Designing a minibinder against S-adenosyl-L-homocysteine hydrolase

A phenylalanine on a loop stands out in a mostly helical site on the target, S-adenosyl-L-homocysteine hydrolase from Sphingomonadales. All structures here are modelled, and every effect on binding is predicted from them rather than measured.

Target sequence: MLSATPAAAQTEVESATQLRRLDMMLMVTSLRCRFGSDNFQAGYEAFKRRHAATLRTAAEQALADMTRRMGRKSAIHAFDRLSTGMANSYGLGHPQLGCAELKQAAEHLLTIDGRPALVAAANSLLDGGDGATLLAQR

Starting binder, 65 residues: MNIKILIKLIKNSPPDDEEFNKAIGEELFKTLGIKKDHPIYKKYLKKDPNKTYKQELEEFIKELE

Predicted structure:
Amino acid sequence: MLSATPAAAQTEVESATQLRRLDMMLMVTSLRCRFGSDNFQAGYEAFKRRHAATLRTAAEQALADMTRRMGRKSAIHAFDRLSTGMANSYGLGHPQLGCAELKQAAEHLLTIDGRPALVAAANSLLDGGDGATLLAQR
Amino acid sequence: MNIKILIKLIKNSPPDDEEFNKAIGEELFKTLGIKKDHPIYKKYLKKDPNKTYKQELEEFIKELE
């Protein structure tokens, strides 16, 4: 995606949405993986702390831009649709990764510096991604 | 923001997935700032044996709305 066509270069709003989706995906899958040897709740909490400012800024940016473009009510509806989609996509687990791989992904995410790299990692883990690029950086 | 996805997860979760539904509820309380020593959290963990965690959470969410 980062090396995709220049005409489809990711906008600030799209990258902010991907960071929100990464956070939601990790939260949902950590709940699923909570029981067993690959519990990564601590890893998810560490991820949130490590990237707290980046995630907060992205959430604020996405909401502000959508509110400005479509109004507060429509922006709230758009966020509701995002939440529904994430629950549908990941509520029963990550379609490509098991709990061991997700635990490793959460650990690798702690080493990511800066928003562009975090967005790249998000893109590798979302929408049919298997995190291969991220996990290869072990 | 995480509150909305947790509500959607409750709505969509299988009713018999008790461990997952329990985990969703614990994350919801954490997101709301309700700590484990709070009476609401303690009541949730004791759970009415005639109810599922999904049922308990749907009742709680209704009170929030």

Each round makes one or two substitutions in the incumbent, the best binder so far.

1. What happens with F20->L and K30->E, both in binder helix 2? The pair scores below the incumbent. F20 lay against target L31 and R32, while K30 formed a salt bridge with target E45. The variant has no reliable pose, so either the lost ring or the reversed charge could be responsible.

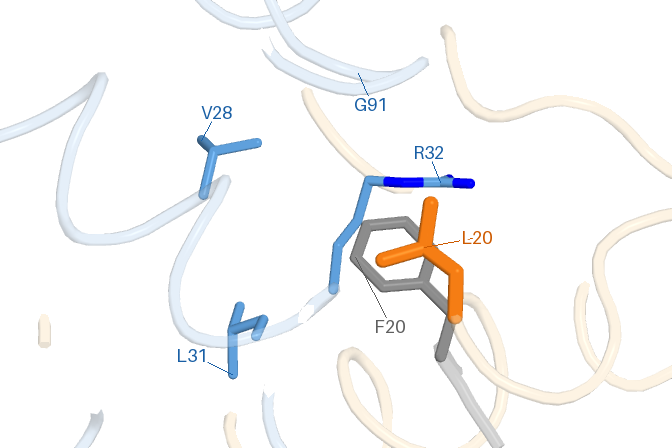
F20->L beside target V28, L31, R32 and G91, with the old side chain gray, the new one orange and target residues blue. Each close-up shows one of several predicted models, with close polar atoms joined by dashes; some don't hold up in repeat predictions, and the text doesn't count them.

2. How does N12->K in helix 1 fare? It scores about level, and the incumbent stays. Lysine keeps asparagine's hydrogen bond to target N88 and adds packing against target A87 and N88, apparently to no net advantage.

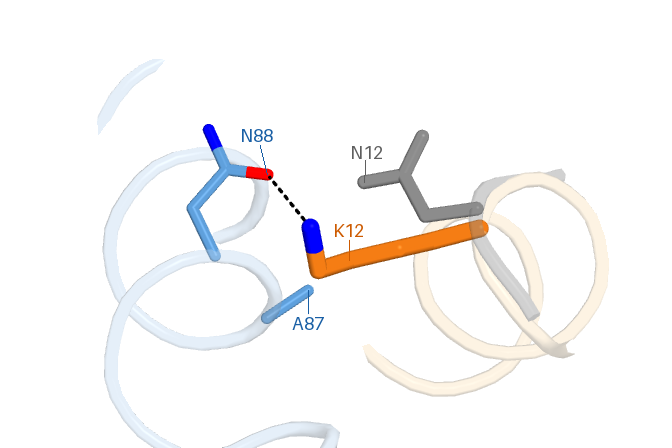
N12->K beside target A87 and N88.

3. What does E19->L do in helix 2? It is superior by the score and is carried forward. Both side chains touch target F35, but a nonpolar leucine probably suits that ring better than a carboxylate does. Binder K22 and A23 now also reach F35, and binder M1 meets target M27.

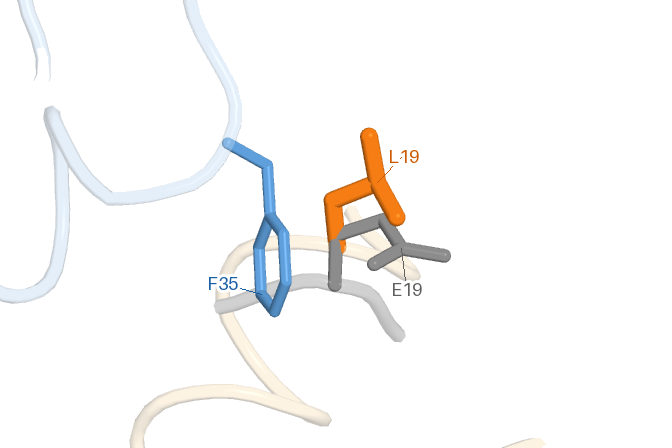
E19->L beside target F35.

4. What follows from D17->L, in the loop between helices 1 and 2? The design scores far below the incumbent. Aspartate formed a salt bridge with target R32, which leucine cannot make, and the variant cannot be placed with confidence.

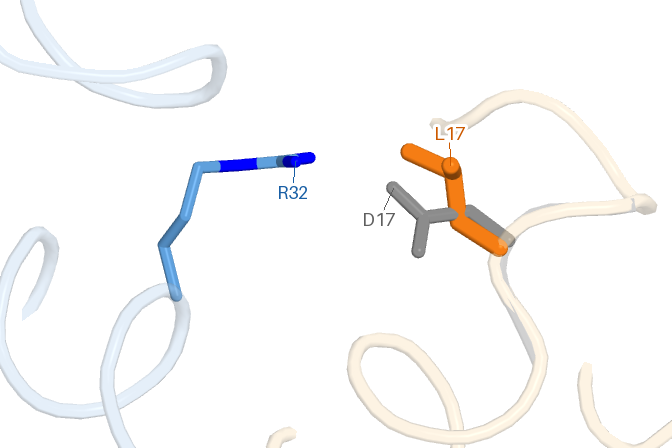
D17->L laid onto the earlier pose, beside target R32.

5. And D17->W at the same position? It is far inferior by the score. The bridge to target R32 is again impossible, and the pose is uncertain. Two differently sized hydrophobic replacements suggest that aspartate's charge, or its influence on the loop's shape, matters here.

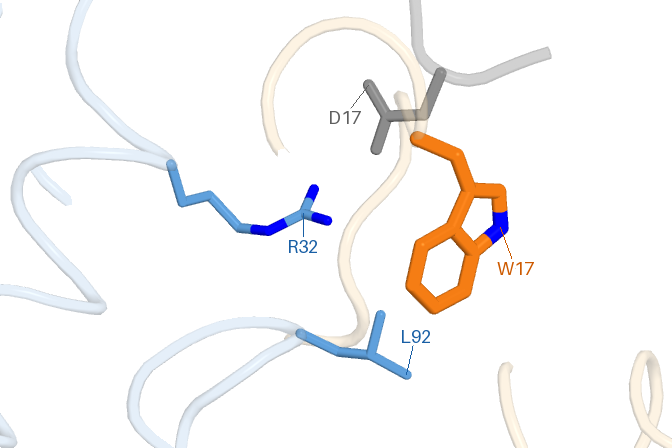
D17->W laid onto the earlier pose, beside target R32 and L92.

6. How does F20->W in helix 2 compare? It scores below the incumbent. Tryptophan still meets target L31 and R32 but gives up phenylalanine's contact with target G91. Binder K22 also loses target F35, binder A23 loses target L31, and binder E27 loses its bridge to target R34. The larger ring may push the helix out of position.

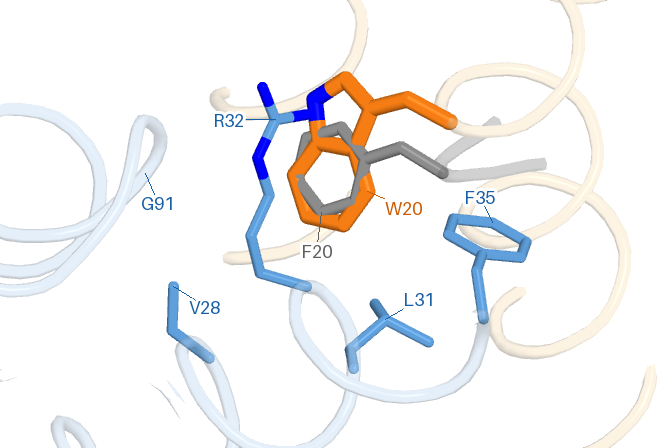
F20->W among target V28, L31, R32, F35 and G91.

7. What comes of L9->V in helix 1 with K22->Y in helix 2? Together they score far below the incumbent. L9 rested on target V28 and A87, and K22 on target F35; no dependable pose remains. Valine may fit leucine's place poorly and favors helices less, but the tyrosine could also contribute.

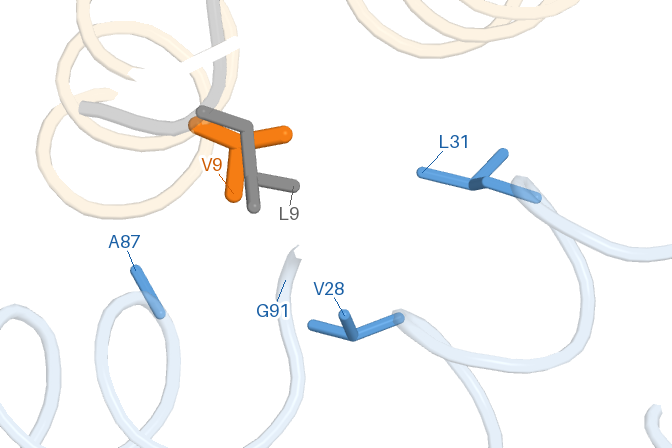
L9->V laid onto the earlier pose, near target V28, L31, A87 and G91.

8. Where do F20->V and E26->A, both in helix 2, leave the design? It is far inferior by the score. The substitutions remove a ring that covered target L31, R32 and G91, and an acid paired with target R34. The resulting pose is uncertain, and either loss could explain the drop.

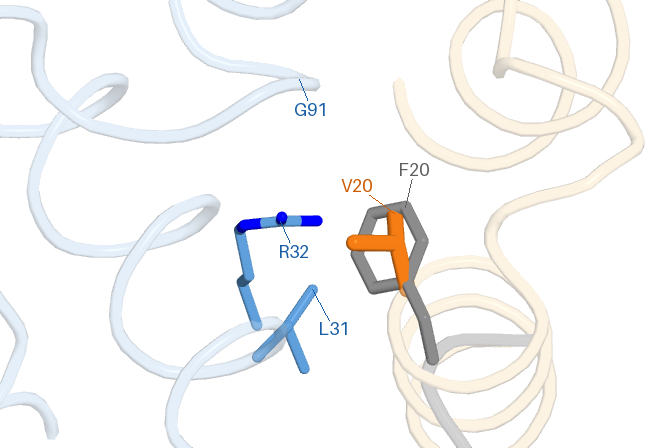
F20->V beside target L31, R32 and G91.

9. What about L9->D in helix 1 with E26->K in helix 2? This pair scores far below the incumbent. In the earlier pose, aspartate would bring charge against nonpolar target V28 and A87, and lysine would face the like charge of target R34, formerly E26's partner. Both are plausible penalties, though the variant has no trustworthy pose to confirm them.

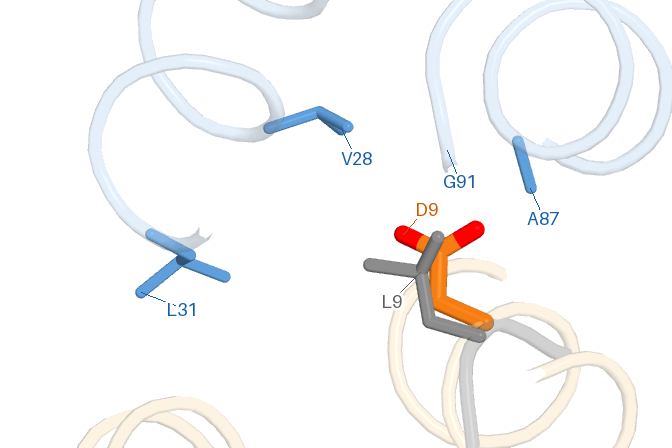
L9->D laid onto the earlier pose, near target V28, L31, A87 and G91.

10. How do I3->A and K4->R in helix 1 perform? They score far above the incumbent, and both are kept. Position 3 has no steady target contact before or after, and arginine retains lysine's salt bridge to target D80. Binder L9 and N12 gain packing against target N88, and binder F20 reaches target V28, while binder N2 and I5 let go of target S83. The binder may have settled differently, but neither substitution can be credited alone.

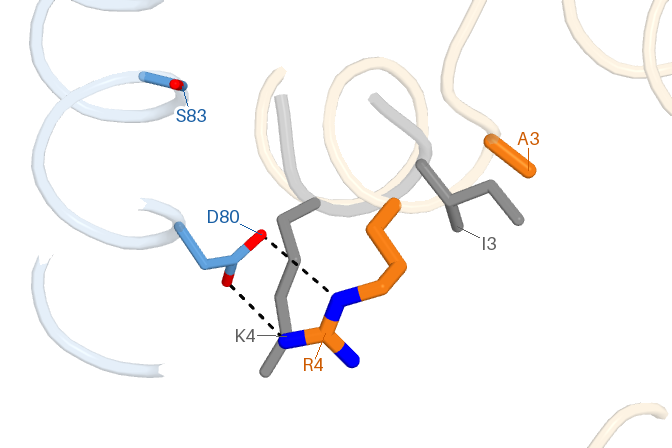
K4->R and I3->A, with target D80 and S83.

11. What is the effect of P14->K and P15->S in the loop after helix 1? The variant is superior by the score and becomes the incumbent. P14's contact with target L92 disappears, neither new residue steadily touches the target, and binder I5 gains target T84. These contacts do not clearly explain the gain; removing two prolines may let the loop relax.

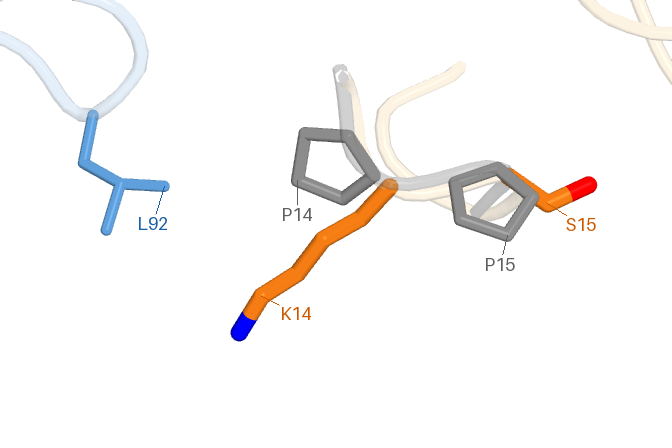
P14->K and P15->S, with target L92.

12. Does E27->D in helix 2 change anything? It scores far below the incumbent. Glutamate lay against target L31 and bridged to target R34, despite the nearby like charge of target E45. The variant cannot be positioned reliably. Aspartate keeps the charge but is one carbon shorter, which points to reach or helix stability.

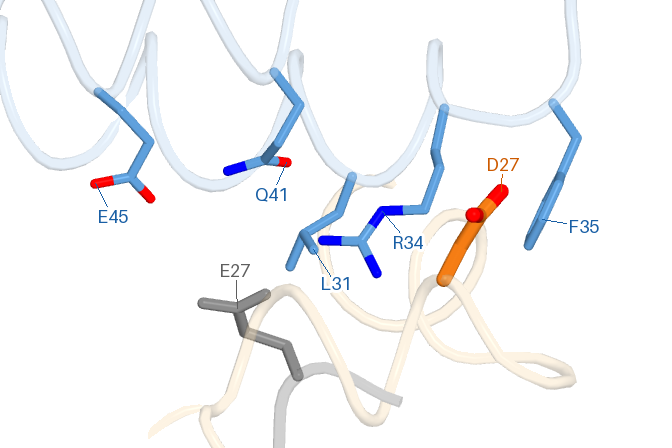
E27->D laid onto the earlier pose, near target L31, R34, F35, Q41 and E45.

13. What results from L19->Y with A23->V in helix 2? The combination is far inferior by the score. L19 touched target F35, and A23 fitted against target L31, R34 and F35. Added bulk at either position may crowd this patch, although the new pose is too uncertain to tell.

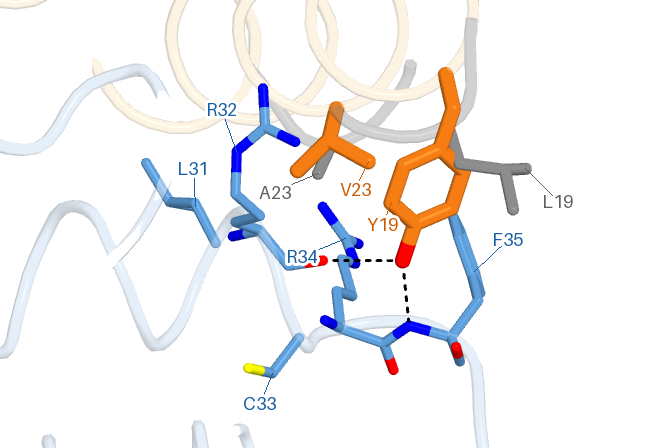
A23->V and L19->Y beside target L31, R32, C33, R34 and F35.

14. How does N21->H in helix 2 turn out? It scores about the same and is not adopted. Neither residue holds a steady target contact. Binder D17 loses its bridge to target R32 at little apparent cost, so rounds 4 and 5 may reflect more than that bridge.

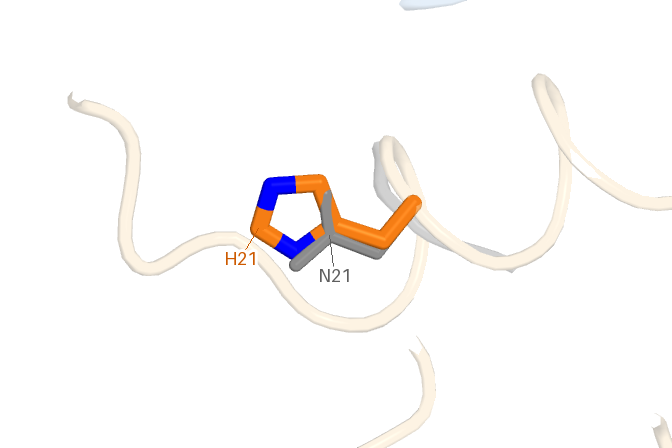
N21->H, with no target residue close enough to draw.

15. What do D16->K in the loop and I24->L in helix 2 bring? They score far below the incumbent. Position 16 makes no steady target contact in either form, and both residues at 24 only graze target L31. Binder A23 loses target F35 while binder I5 gains target S83, changes that hardly explain so large a drop.

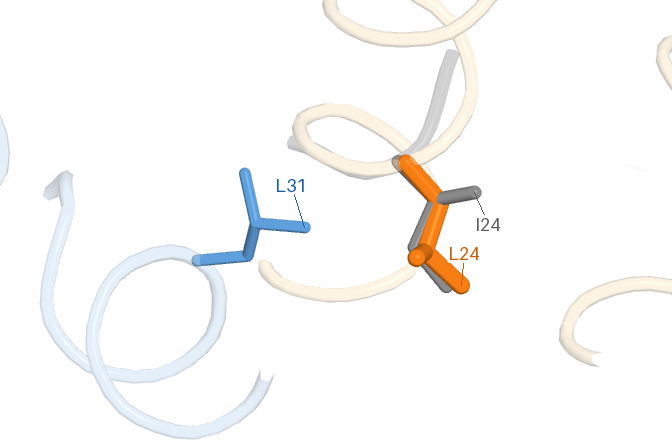
I24->L beside target L31.

16. How does helix 1 take L9->F with I10->L? The design is far inferior by the score. L9 nestled against target V28, A87 and N88, whereas I10 had no steady partner on the target. No convincing pose emerges. Position 9 may need leucine's particular shape, but the second substitution clouds that inference.

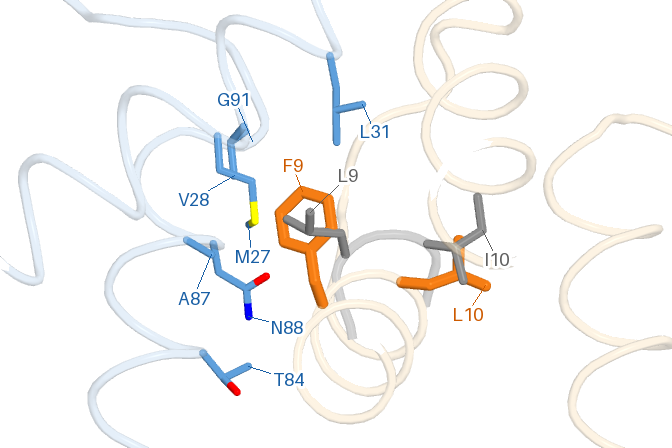
L9->F and I10->L, with target M27, V28, L31, T84, A87, N88 and G91.

17. What happens with N12->E in helix 1 and E58->K in helix 4? The pair scores far below the incumbent. N12 both touched and hydrogen-bonded to target N88, while E58 had no steady target contact; the new pose is unreliable. Unlike asparagine and lysine, glutamate's side chain cannot donate a hydrogen bond, which may matter, though E58->K could also disturb the binder itself.

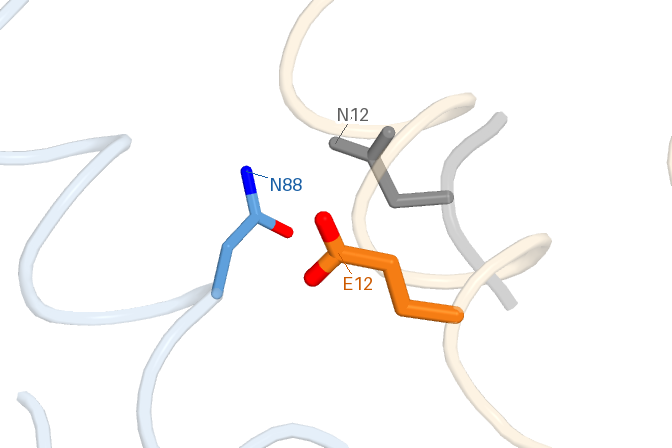
N12->E laid onto the earlier pose, beside target N88.

The overall best design is the incumbent from round 11, carrying I3->A, K4->R, P14->K, P15->S and E19->L. It scores far above the start, and its interface is predicted with confidence.

Final binder: MNARILIKLIKNSKSDDELFNKAIGEELFKTLGIKKDHPIYKKYLKKDPNKTYKQELEEFIKELE

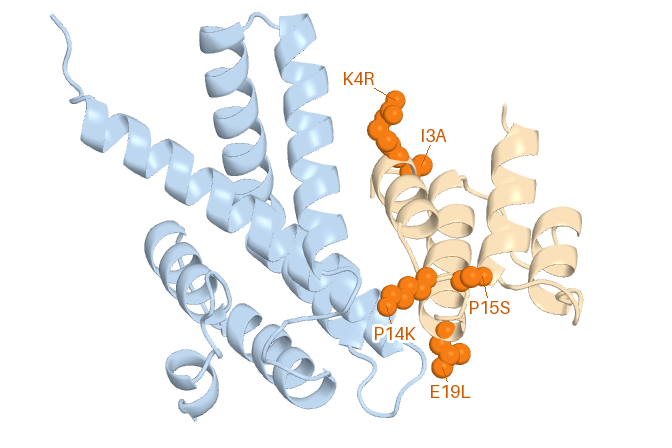
The final complex, with the target pale blue, the binder pale orange and side chains that differ from the start as orange spheres.

The predictions favor a binder that lays two helices over the target's nonpolar surface. Binder L9 covers target V28, A87 and N88, and binder I5 meets target M24 and T84. Binder F20 spans target V28, L31, R32 and G91, where phenylalanine is preferred to tryptophan. Against target F35, leucine is preferred to glutamate at binder position 19, with a small alanine nearby at 23.

Around this core, the favored binder offers acids to the target's arginines: D17 to target R32, and E26 and the full-length glutamate E27 to target R34. A hydrogen-bond donor at binder position 12 appears to suit target N88. Binder A3 with R4, and K14 with S15, are favored as pairs, although none holds a steady target contact in the final model.

The clearest things to avoid in the binder are hydrophobic residues at 17, a larger ring at 20 and a shorter acid at 27. Replacing L9 or E26, shrinking F20, enlarging L19 and A23, placing an acid at 12, or combining K16 with L24 also looks unfavorable for predicted binding, though that evidence comes only from paired substitutions.